# Minibinder variants against a bacterial virulence protein

Target sequence: MERNIIRIDEFGNVILPNDITNVWMNEAELLDLFGVTAPTIRAGIRALCKSDVLREYEIKRTIRLSDKCGMEFYNLEAIIALAFHIGTFGAMQMRNAVLKRLYLRKEKQAIFFSLGSADAGKTKYLS

Starting binder (87 residues): DEEIDRAFRKMRDEDNEEEFIVLIILRLAERLLDRLRKGKRPRHKEIARNMARFLVAVRSDDDFSPEIREEIERILEEAERAGFFPN

Structure prediction before any mutation:
């Protein structure tokens, strides 16, 4: 199956692929990303589906292997929902990576990072 | 709701990946707010609050389409009325 995953680099930073519309991740990859256990991922998905925030048919697909049981993959919607549902440092890093992706695409983000450093940590209010 | 679903279908044709991310968050936030109007759990309140904070952080970005920006403001207004806005 051709797919992209969200990774953590050698410095602990969450890395989003350029083509985020083709993100599919299995449970083991989610454990690595969020720094949690398999029960935590399963409980999060179950809770989000039970509350109708996620709908299983929209977020999950199963790929059958000819000599094995199927493997389940979760899309970006599930991964983002988990990032907001799970209260770990890894989930916060995932949320920050998503926000950074949005800002770094824009000129505002480039200006923000540059000027913030030069001003010795001075914080500008957005208006 | 119907506006967000229409935007998802249109997204596949326009290849705007950052708007795709925001549309995901808008859909999740809307569903979560609908759940909370049904008198539900403190954990859903915390998640809604975090999603609202995220939407506040991106609301000033004028590079999103007018439709996306309107949906951000609508969801934030709804969250504020429901008392889930972080203050």
């Amino acid at each position: 199956m051709e797919r992209n995953i969200i990774r953590i680099d050698e410095f602990g930073n969450v890395i989003l692929p350029n083509d985020i519309t083709n993100v599919w991740m299995n449970e083991a990859e989610l454990l690595d990303l969020f720094g949690v256990t398999a029960p935590t991922i399963r409980a999060g998905i179950r809770a989000l589906c039970k509350s109708d925030v996620l709908r299983e048919y929209e977020i999950k697909r199963t790929i059958r292997l000819s000599d094995k049981c199927g493997m389940e993959f979760y899309n970006l919607e599930a991964i983002i929902a988990l990032a907001f549902h799970i209260g770990t440092f890894g989930a916060m890093q995932m949320r920050n990576a998503v926000l950074k992706r949005l800002y770094l695409r824009k000129e505002k983000q480039a200006i923000f990072f540059s000027l913030g450093s030069a001003d010795a940590g001075k914080t500008k209010y957005l208006s | 709701d119907e506006e967000i679903d229409r935007a998802f279908r249109k997204m596949r044709d326009e290849d705007n990946e950052e708007e795709f991310i925001v549309l995901i968050i808008l859909r999740l936030a809307e569903r979560l707010l609908d759940r909370l109007r049904k008198g539900k759990r403190p954990r859903h309140k915390e998640i809604a609050r975090n999603m609202a904070r995220f939407l506040v952080a991106v609301r000033s970005d004028d590079d999103f389409s007018p439709e996306i920006r309107e949906e951000i403001e609508r969801i934030l207004e709804e969250a504020e009325r429901a008392g889930f806005f972080p203050n």

The target is a bacterial virulence protein, possibly a single domain of it. The site is largely helical, with a nonpolar surface that includes target Leu76, Ile80, Phe84, Val98, Leu99 and Leu102. Around it lie the target's acidic Glu58 and Glu77 and its basic Arg101, Arg105 and Lys106. The binder meets this site mainly through helices 2 and 3 and the adjoining loops.

All structures here are predicted, and every verdict on binding is computed from them rather than measured. Each variant is built on, and compared with, the incumbent, meaning the best design so far.

## V58F

V58F, in binder helix 3, is predicted to be tolerated. Valine only grazes target Leu99, Leu102 and Tyr103, while the larger phenylalanine rests against Leu99, Leu102 and Lys106. Binder Ala57 loses its contact with target Leu99, and the added bulk brings no net benefit. The starting design remains the incumbent.

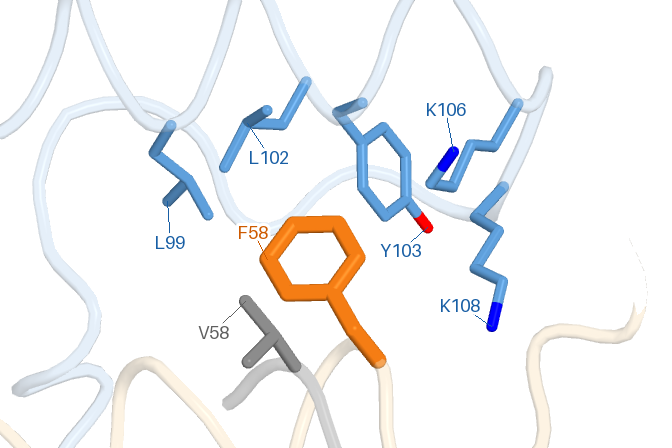
V58F beside target Leu99, Leu102, Tyr103 and Lys106, with the old side chain gray, the new one orange and target residues blue. In every panel, a dashed line is a polar contact in that particular model; the discussion ignores those that don't recur across predictions.

## E18Y and R31H

With E18Y and R31H together in helix 2, predicted binding is far weaker. Binder Glu18 originally forms salt bridges with target Arg101 and Arg105, and binder Arg31 with target Glu58 and Glu77. The variant cannot be placed reliably on the target, so its contacts are unknown. Losing charge pairs at both locations is a plausible cause, but neither replacement is isolated, and both are dropped.

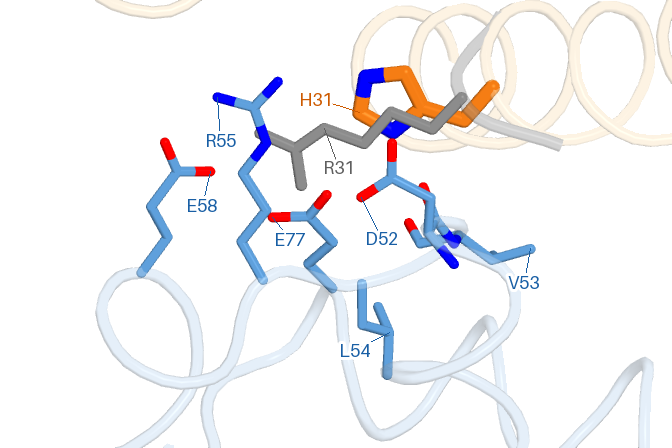
R31H with target Val53, Arg55, Glu58 and Glu77.

## E17I

Computed binding goes down with E17I, near the start of helix 2. The glutamate forms a salt bridge with target Arg101, although it also lies close to the like charge of target Asp19. Isoleucine touches target Ile20 and Arg101 but cannot pair with a charge. The salt bridge appears to be worth more than relief from that repulsion, and Glu17 stays.

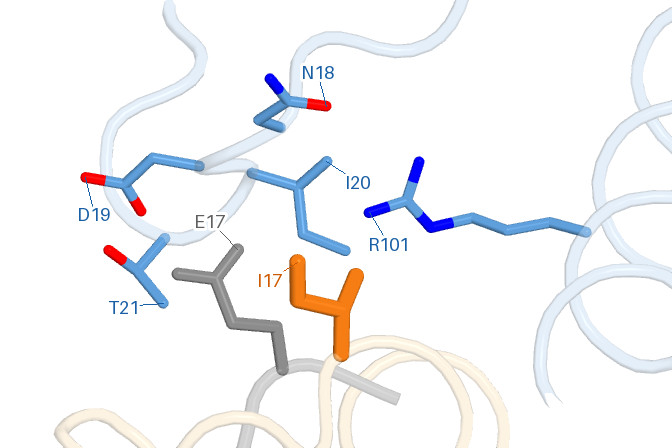
E17I with target Asp19, Ile20 and Arg101.

## R27Y

R27Y, in helix 2, is predicted to be highly damaging. Arginine forms a salt bridge with target Glu77, whereas tyrosine lies against that residue and hydrogen-bonds to target Glu58. Binder Glu18 also loses its salt bridge with target Arg105. Despite new polar contacts elsewhere, a neutral ring seems a poor substitute for a positive charge at this acidic patch. The incumbent is unchanged.

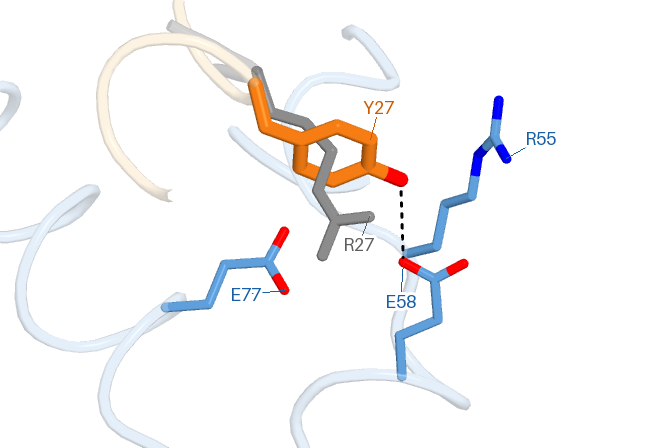
R27Y with target Arg55, Glu58 and Glu77.

## R43K

The helix 3 replacement R43K leaves predicted binding about the same. Arginine touches target His85 and hydrogen-bonds to its backbone, while lysine makes no lasting contact with the target. That hydrogen bond looks dispensable, though a new salt bridge between binder Asp61 and target Arg105 may compensate. The incumbent keeps Arg43.

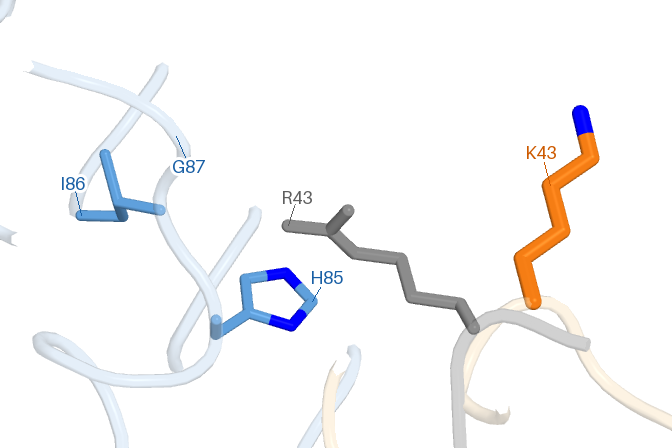
R43K with target His85, Ile86 and Gly87.

## F20Q

For F20Q, in helix 2, the predicted effect is neutral. The phenylalanine ring lies against target Ile20, Thr21 and Leu76, and glutamine merely brushes Thr21. Giving up this packing at no evident cost suggests that it contributes little. The replacement is not carried forward.

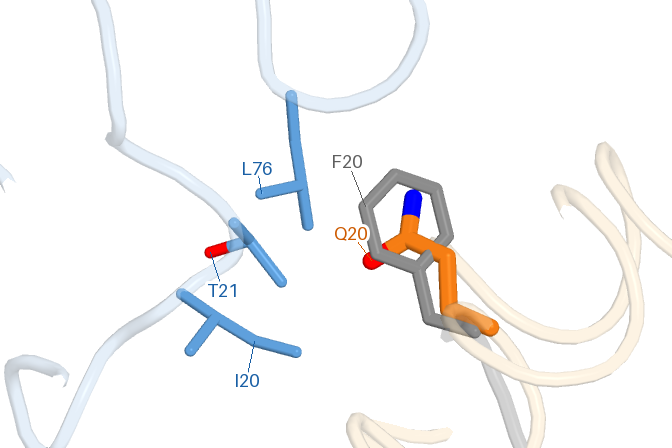
F20Q with target Ile20, Thr21 and Leu76.

## E17R and A57L

Combining E17R in helix 2 with A57L in helix 3 has a negative predicted effect. Binder Arg17 hydrogen-bonds to the backbone of target Leu16 and Pro17, but places a positive charge near target Arg101, where glutamate had a salt bridge. Binder Leu57 still touches target Leu99 but lacks alanine's backbone hydrogen bond to target Tyr103. The charge reversal fits the E17I result, although either replacement could contribute. Neither is kept.

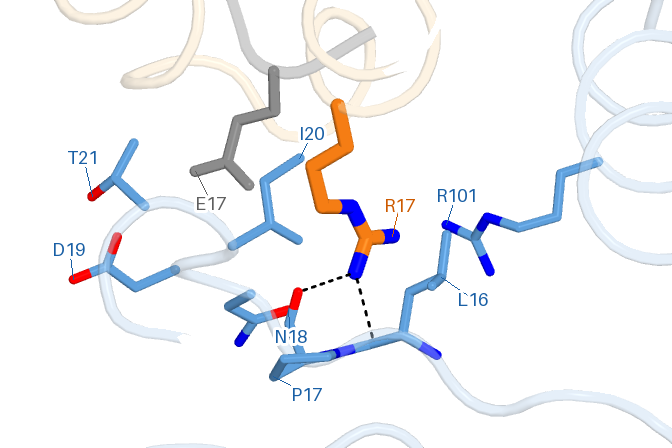
E17R with target Leu16, Pro17, Ile20 and Arg101.

## F20H

Computed binding holds steady with F20H in helix 2. The smaller, more polar histidine ring makes only glancing contact with target Ile20, Thr21 and Leu76, which phenylalanine covers more closely. Together with F20Q, this suggests that the position does not need a large hydrophobic side chain. The incumbent retains Phe20.

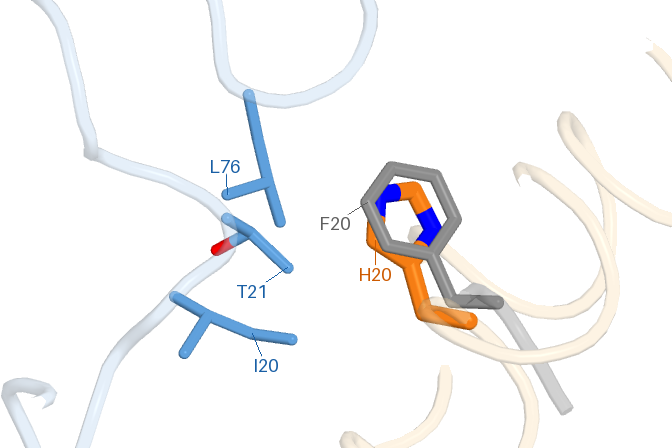
F20H with target Ile20, Thr21 and Leu76.

## R35A and M51L

R35A in helix 2 and M51L in helix 3 are predicted to be tolerated as a pair. Shortening binder Arg35 to alanine leaves only faint contact with target Ser51, which arginine lay against. Binder Leu51 meets target Phe84 as methionine does, preserving a nonpolar partner for the ring. Contacts elsewhere are both gained and lost, and the incumbent stands.

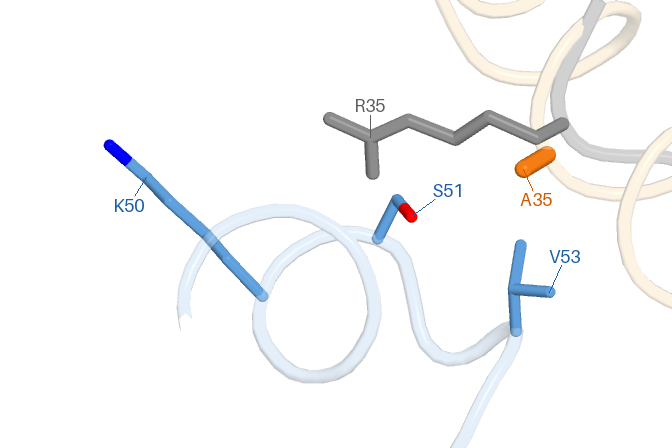
R35A with target Lys50, Ser51 and Val53.

## N50R

Predicted binding is stronger with N50R in helix 3. Asparagine simply rests against target Phe84. Arginine keeps that contact and adds hydrogen bonds to the backbone of target Phe84 and His85. Its long side chain can reach carbonyl groups near the end of this target helix, which probably outweighs the like charge of nearby target Arg95. This variant becomes the incumbent.

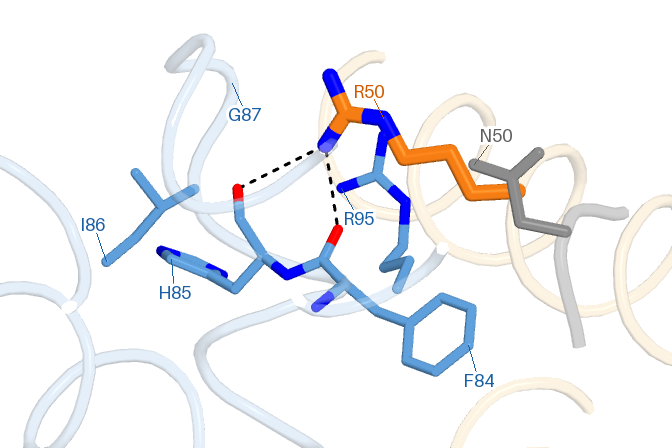
N50R with target Phe84, His85 and Arg95.

## I24R and R31Q

Computed binding goes down sharply when helix 2 carries I24R and R31Q. Binder Ile24 sits against target Leu76, Glu77 and Ile80, while arginine there forms a salt bridge with Glu77 and gives up the nonpolar partners. Binder Gln31 still touches target Val53 but loses the salt bridges to target Glu58 and Glu77. The new charge pair apparently cannot cover these losses, whose separate costs are unknown. Both replacements are discarded.

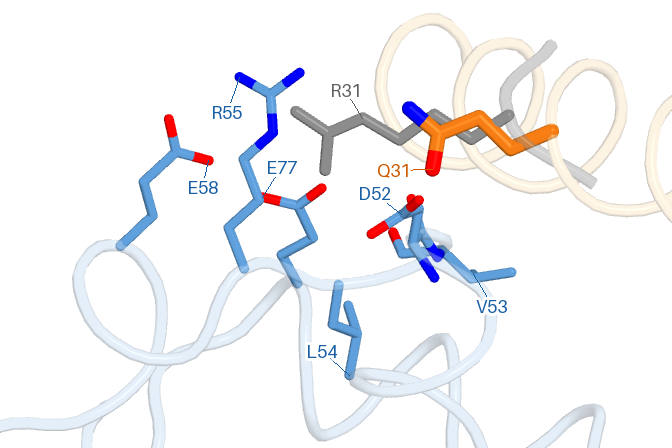
R31Q with target Val53, Arg55, Glu58 and Glu77.

## E17L

E17L, in helix 2, is predicted to be damaging. Leucine keeps contact with target Ile20 but has no salt bridge to target Arg101. Isoleucine, arginine and leucine variants all lose that pairing and all fare worse, which points to a preference for negative charge here. Glu17 remains in the incumbent.

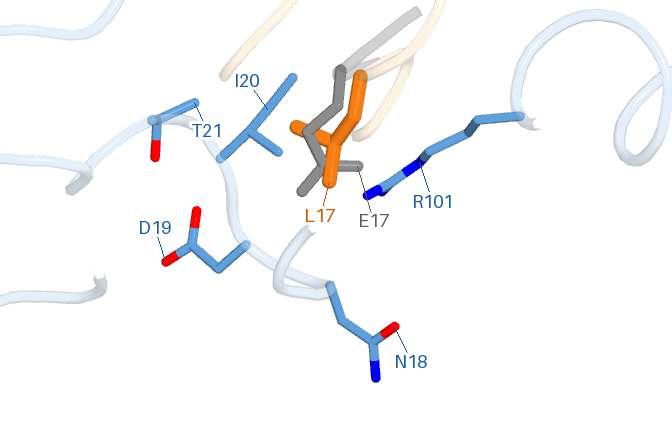
E17L with target Asp19, Ile20 and Arg101.

## D61N

In the loop after helix 3, D61N has a positive predicted effect. Aspartate forms a salt bridge with target Lys106, while asparagine hydrogen-bonds to the backbone of target Leu102 and lies against Tyr103. An amide can donate a hydrogen bond to a backbone carbonyl, which a carboxylate cannot, and this may seat the loop better. The new incumbent carries N50R and D61N.

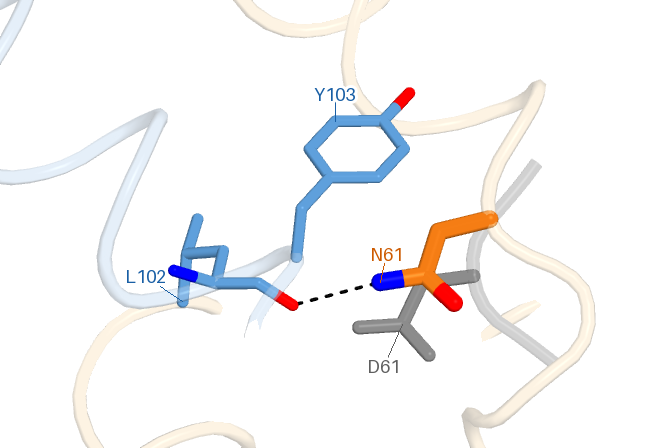
D61N with target Leu102 and Tyr103, the old binder overlaid on the new pose.

## R31N

R31N, alone in helix 2, makes predicted binding weaker. Asparagine preserves the hydrogen bond to the backbone of target Val53 and removes a like charge near target Arg55, but loses the salt bridges to target Glu58 and Glu77. Those pairings seem to be arginine's main contribution, consistent with the paired variants containing His31 or Gln31. Arg31 stays.

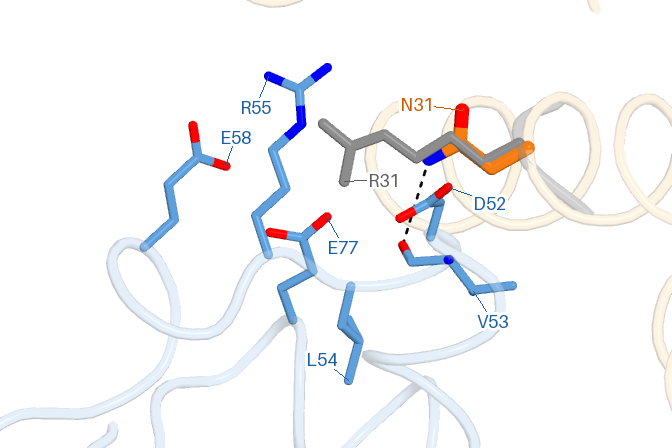
R31N with target Val53, Arg55, Glu58 and Glu77.

## F54R

The predicted effect of F54R, in helix 3, is strongly negative. Phenylalanine nestles among target Phe84, Val98, Leu99 and Leu102. Arginine keeps only Phe84 of these and comes up against the like charge of target Arg95, while binder Ile25 loses contact with target Ile80 and Phe84. A charged group probably disrupts this hydrophobic cluster, and the replacement is rejected.

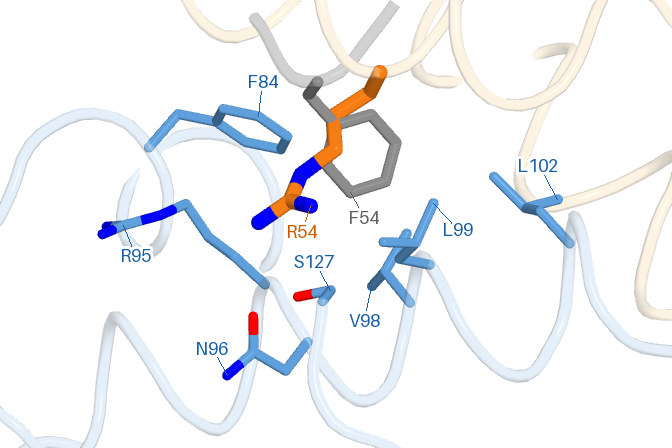
F54R with target Phe84, Arg95, Val98, Leu99 and Leu102.

## D62V

D62V, in the loop after helix 3, barely changes computed binding. Aspartate has no persistent target contact, whereas valine touches target Leu102, Tyr103 and Arg105. Binder Glu19 also gains a salt bridge with target Arg105. The contacts do not explain why these additions bring no gain, and the incumbent is unchanged.

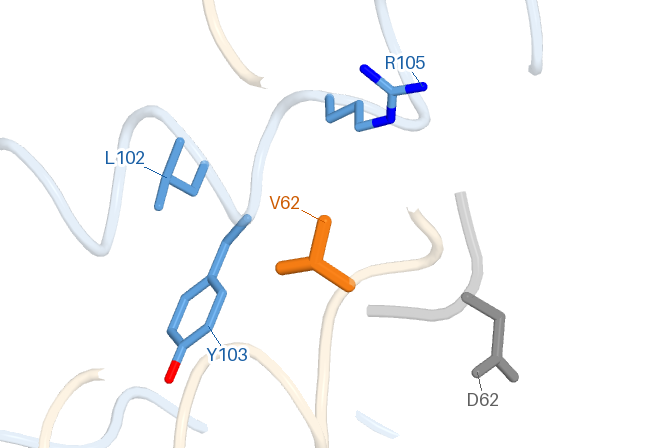
D62V with target Leu102, Tyr103 and Arg105, the old binder overlaid on the new pose.

## E14R

The charge reversal E14R, in helix 1, is predicted to be tolerated. Glutamate only skims target Lys108, and arginine has no stable contact. The position appears too peripheral for its charge to matter much. Glu14 is retained.

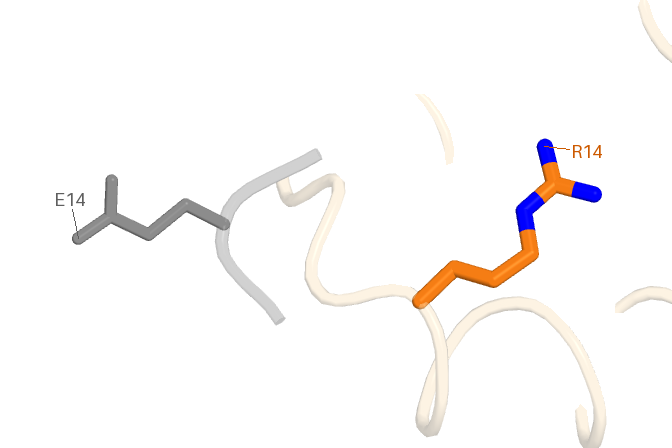
E14R with the old binder overlaid on the new pose and no target residue near enough to draw.

## V58I

Predicted binding is essentially unchanged by V58I in helix 3. The slightly larger isoleucine makes fuller contact with target Leu102 and Tyr103, while binder Ile25 loses contact with target Ile80. As with V58F, there seems to be room for a bigger nonpolar group but little reward for it. The incumbent keeps Val58.

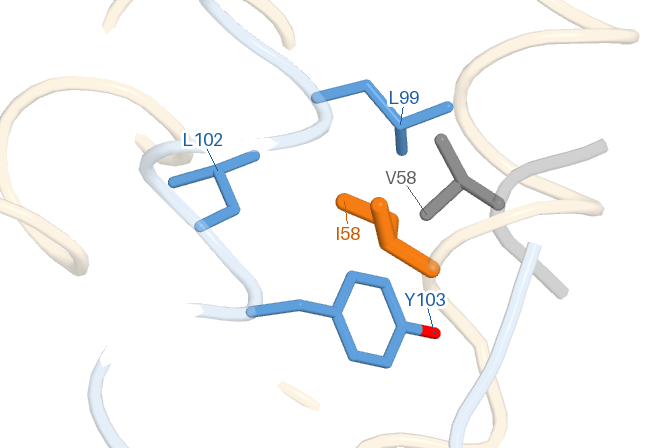
V58I with target Leu99, Leu102 and Tyr103.

## L28I and I47M

L28I in helix 2 and I47M in helix 3 are together predicted to be advantageous. Binder Ile28 trades leucine's contact with target Val53 for Ile80, keeping Glu77 and Ala81. Binder Met47 retains target Phe84 and His85 and also reaches Leu48 and Ala81. Binder His44 gains a hydrogen bond to target Ser51, while binder Ile25 loses contact with target Ile80 and Phe84. A better nonpolar fit may explain the gain, but neither replacement can be credited alone. Both enter the incumbent.

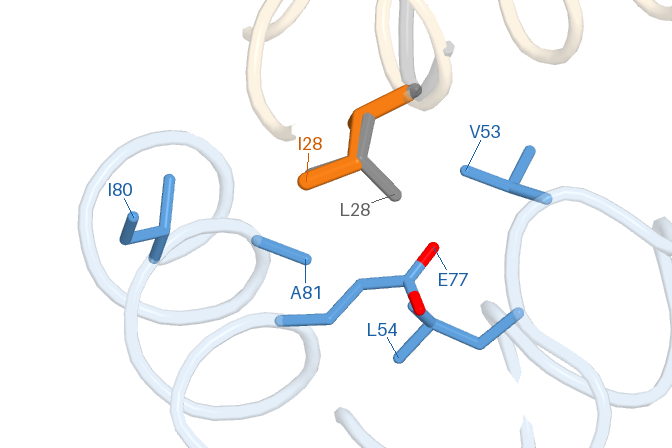
L28I with target Val53, Glu77, Ile80 and Ala81.

## The overall best design

The best design carries L28I, I47M, N50R and D61N. Its predicted binding is far stronger than that of the starting design, and its interface is modelled with confidence.

Final binder sequence: DEEIDRAFRKMRDEDNEEEFIVLIILRIAERLLDRLRKGKRPRHKEMARRMARFLVAVRSNDDFSPEIREEIERILEEAERAGFFPN

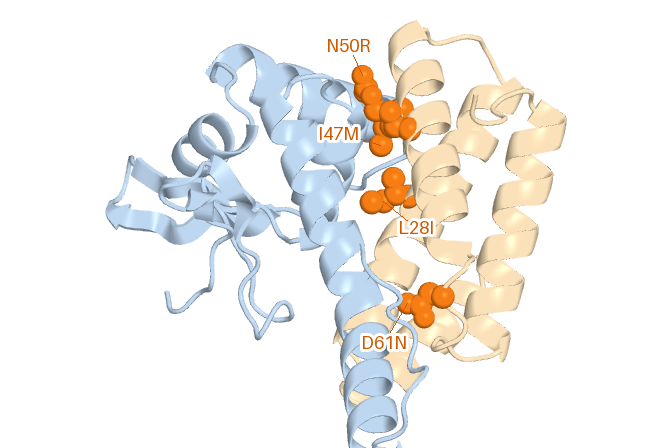
The final complex, with the target pale blue, the binder pale orange and side chains that differ from the start as orange spheres.

## What the target wants from a binder

The predictions favor a nonpolar center flanked by matched charges. Binder Phe54 appears central, filling the space among target Phe84, Val98, Leu99 and Leu102. Binder Ile24, Ile28 and Met47 cover the surface around target Ile80 and Ala81, although the evidence for each comes from paired replacements.

On the flanks, the predictions favor arginine at binder positions 27 and 31, facing target Glu58 and Glu77, and glutamate at binder position 17, facing target Arg101. Side chains that hydrogen-bond to the target backbone also do well, namely arginine at binder position 50 and asparagine at 61. Binder positions 14, 20, 43, 58 and 62 accept the replacements tried, as do 35 and 51 together.

The changes to avoid are putting a positive charge into the hydrophobic cluster at binder position 54 and giving up the charges at 17, 27 or 31, even in exchange for new packing or a hydrogen bond.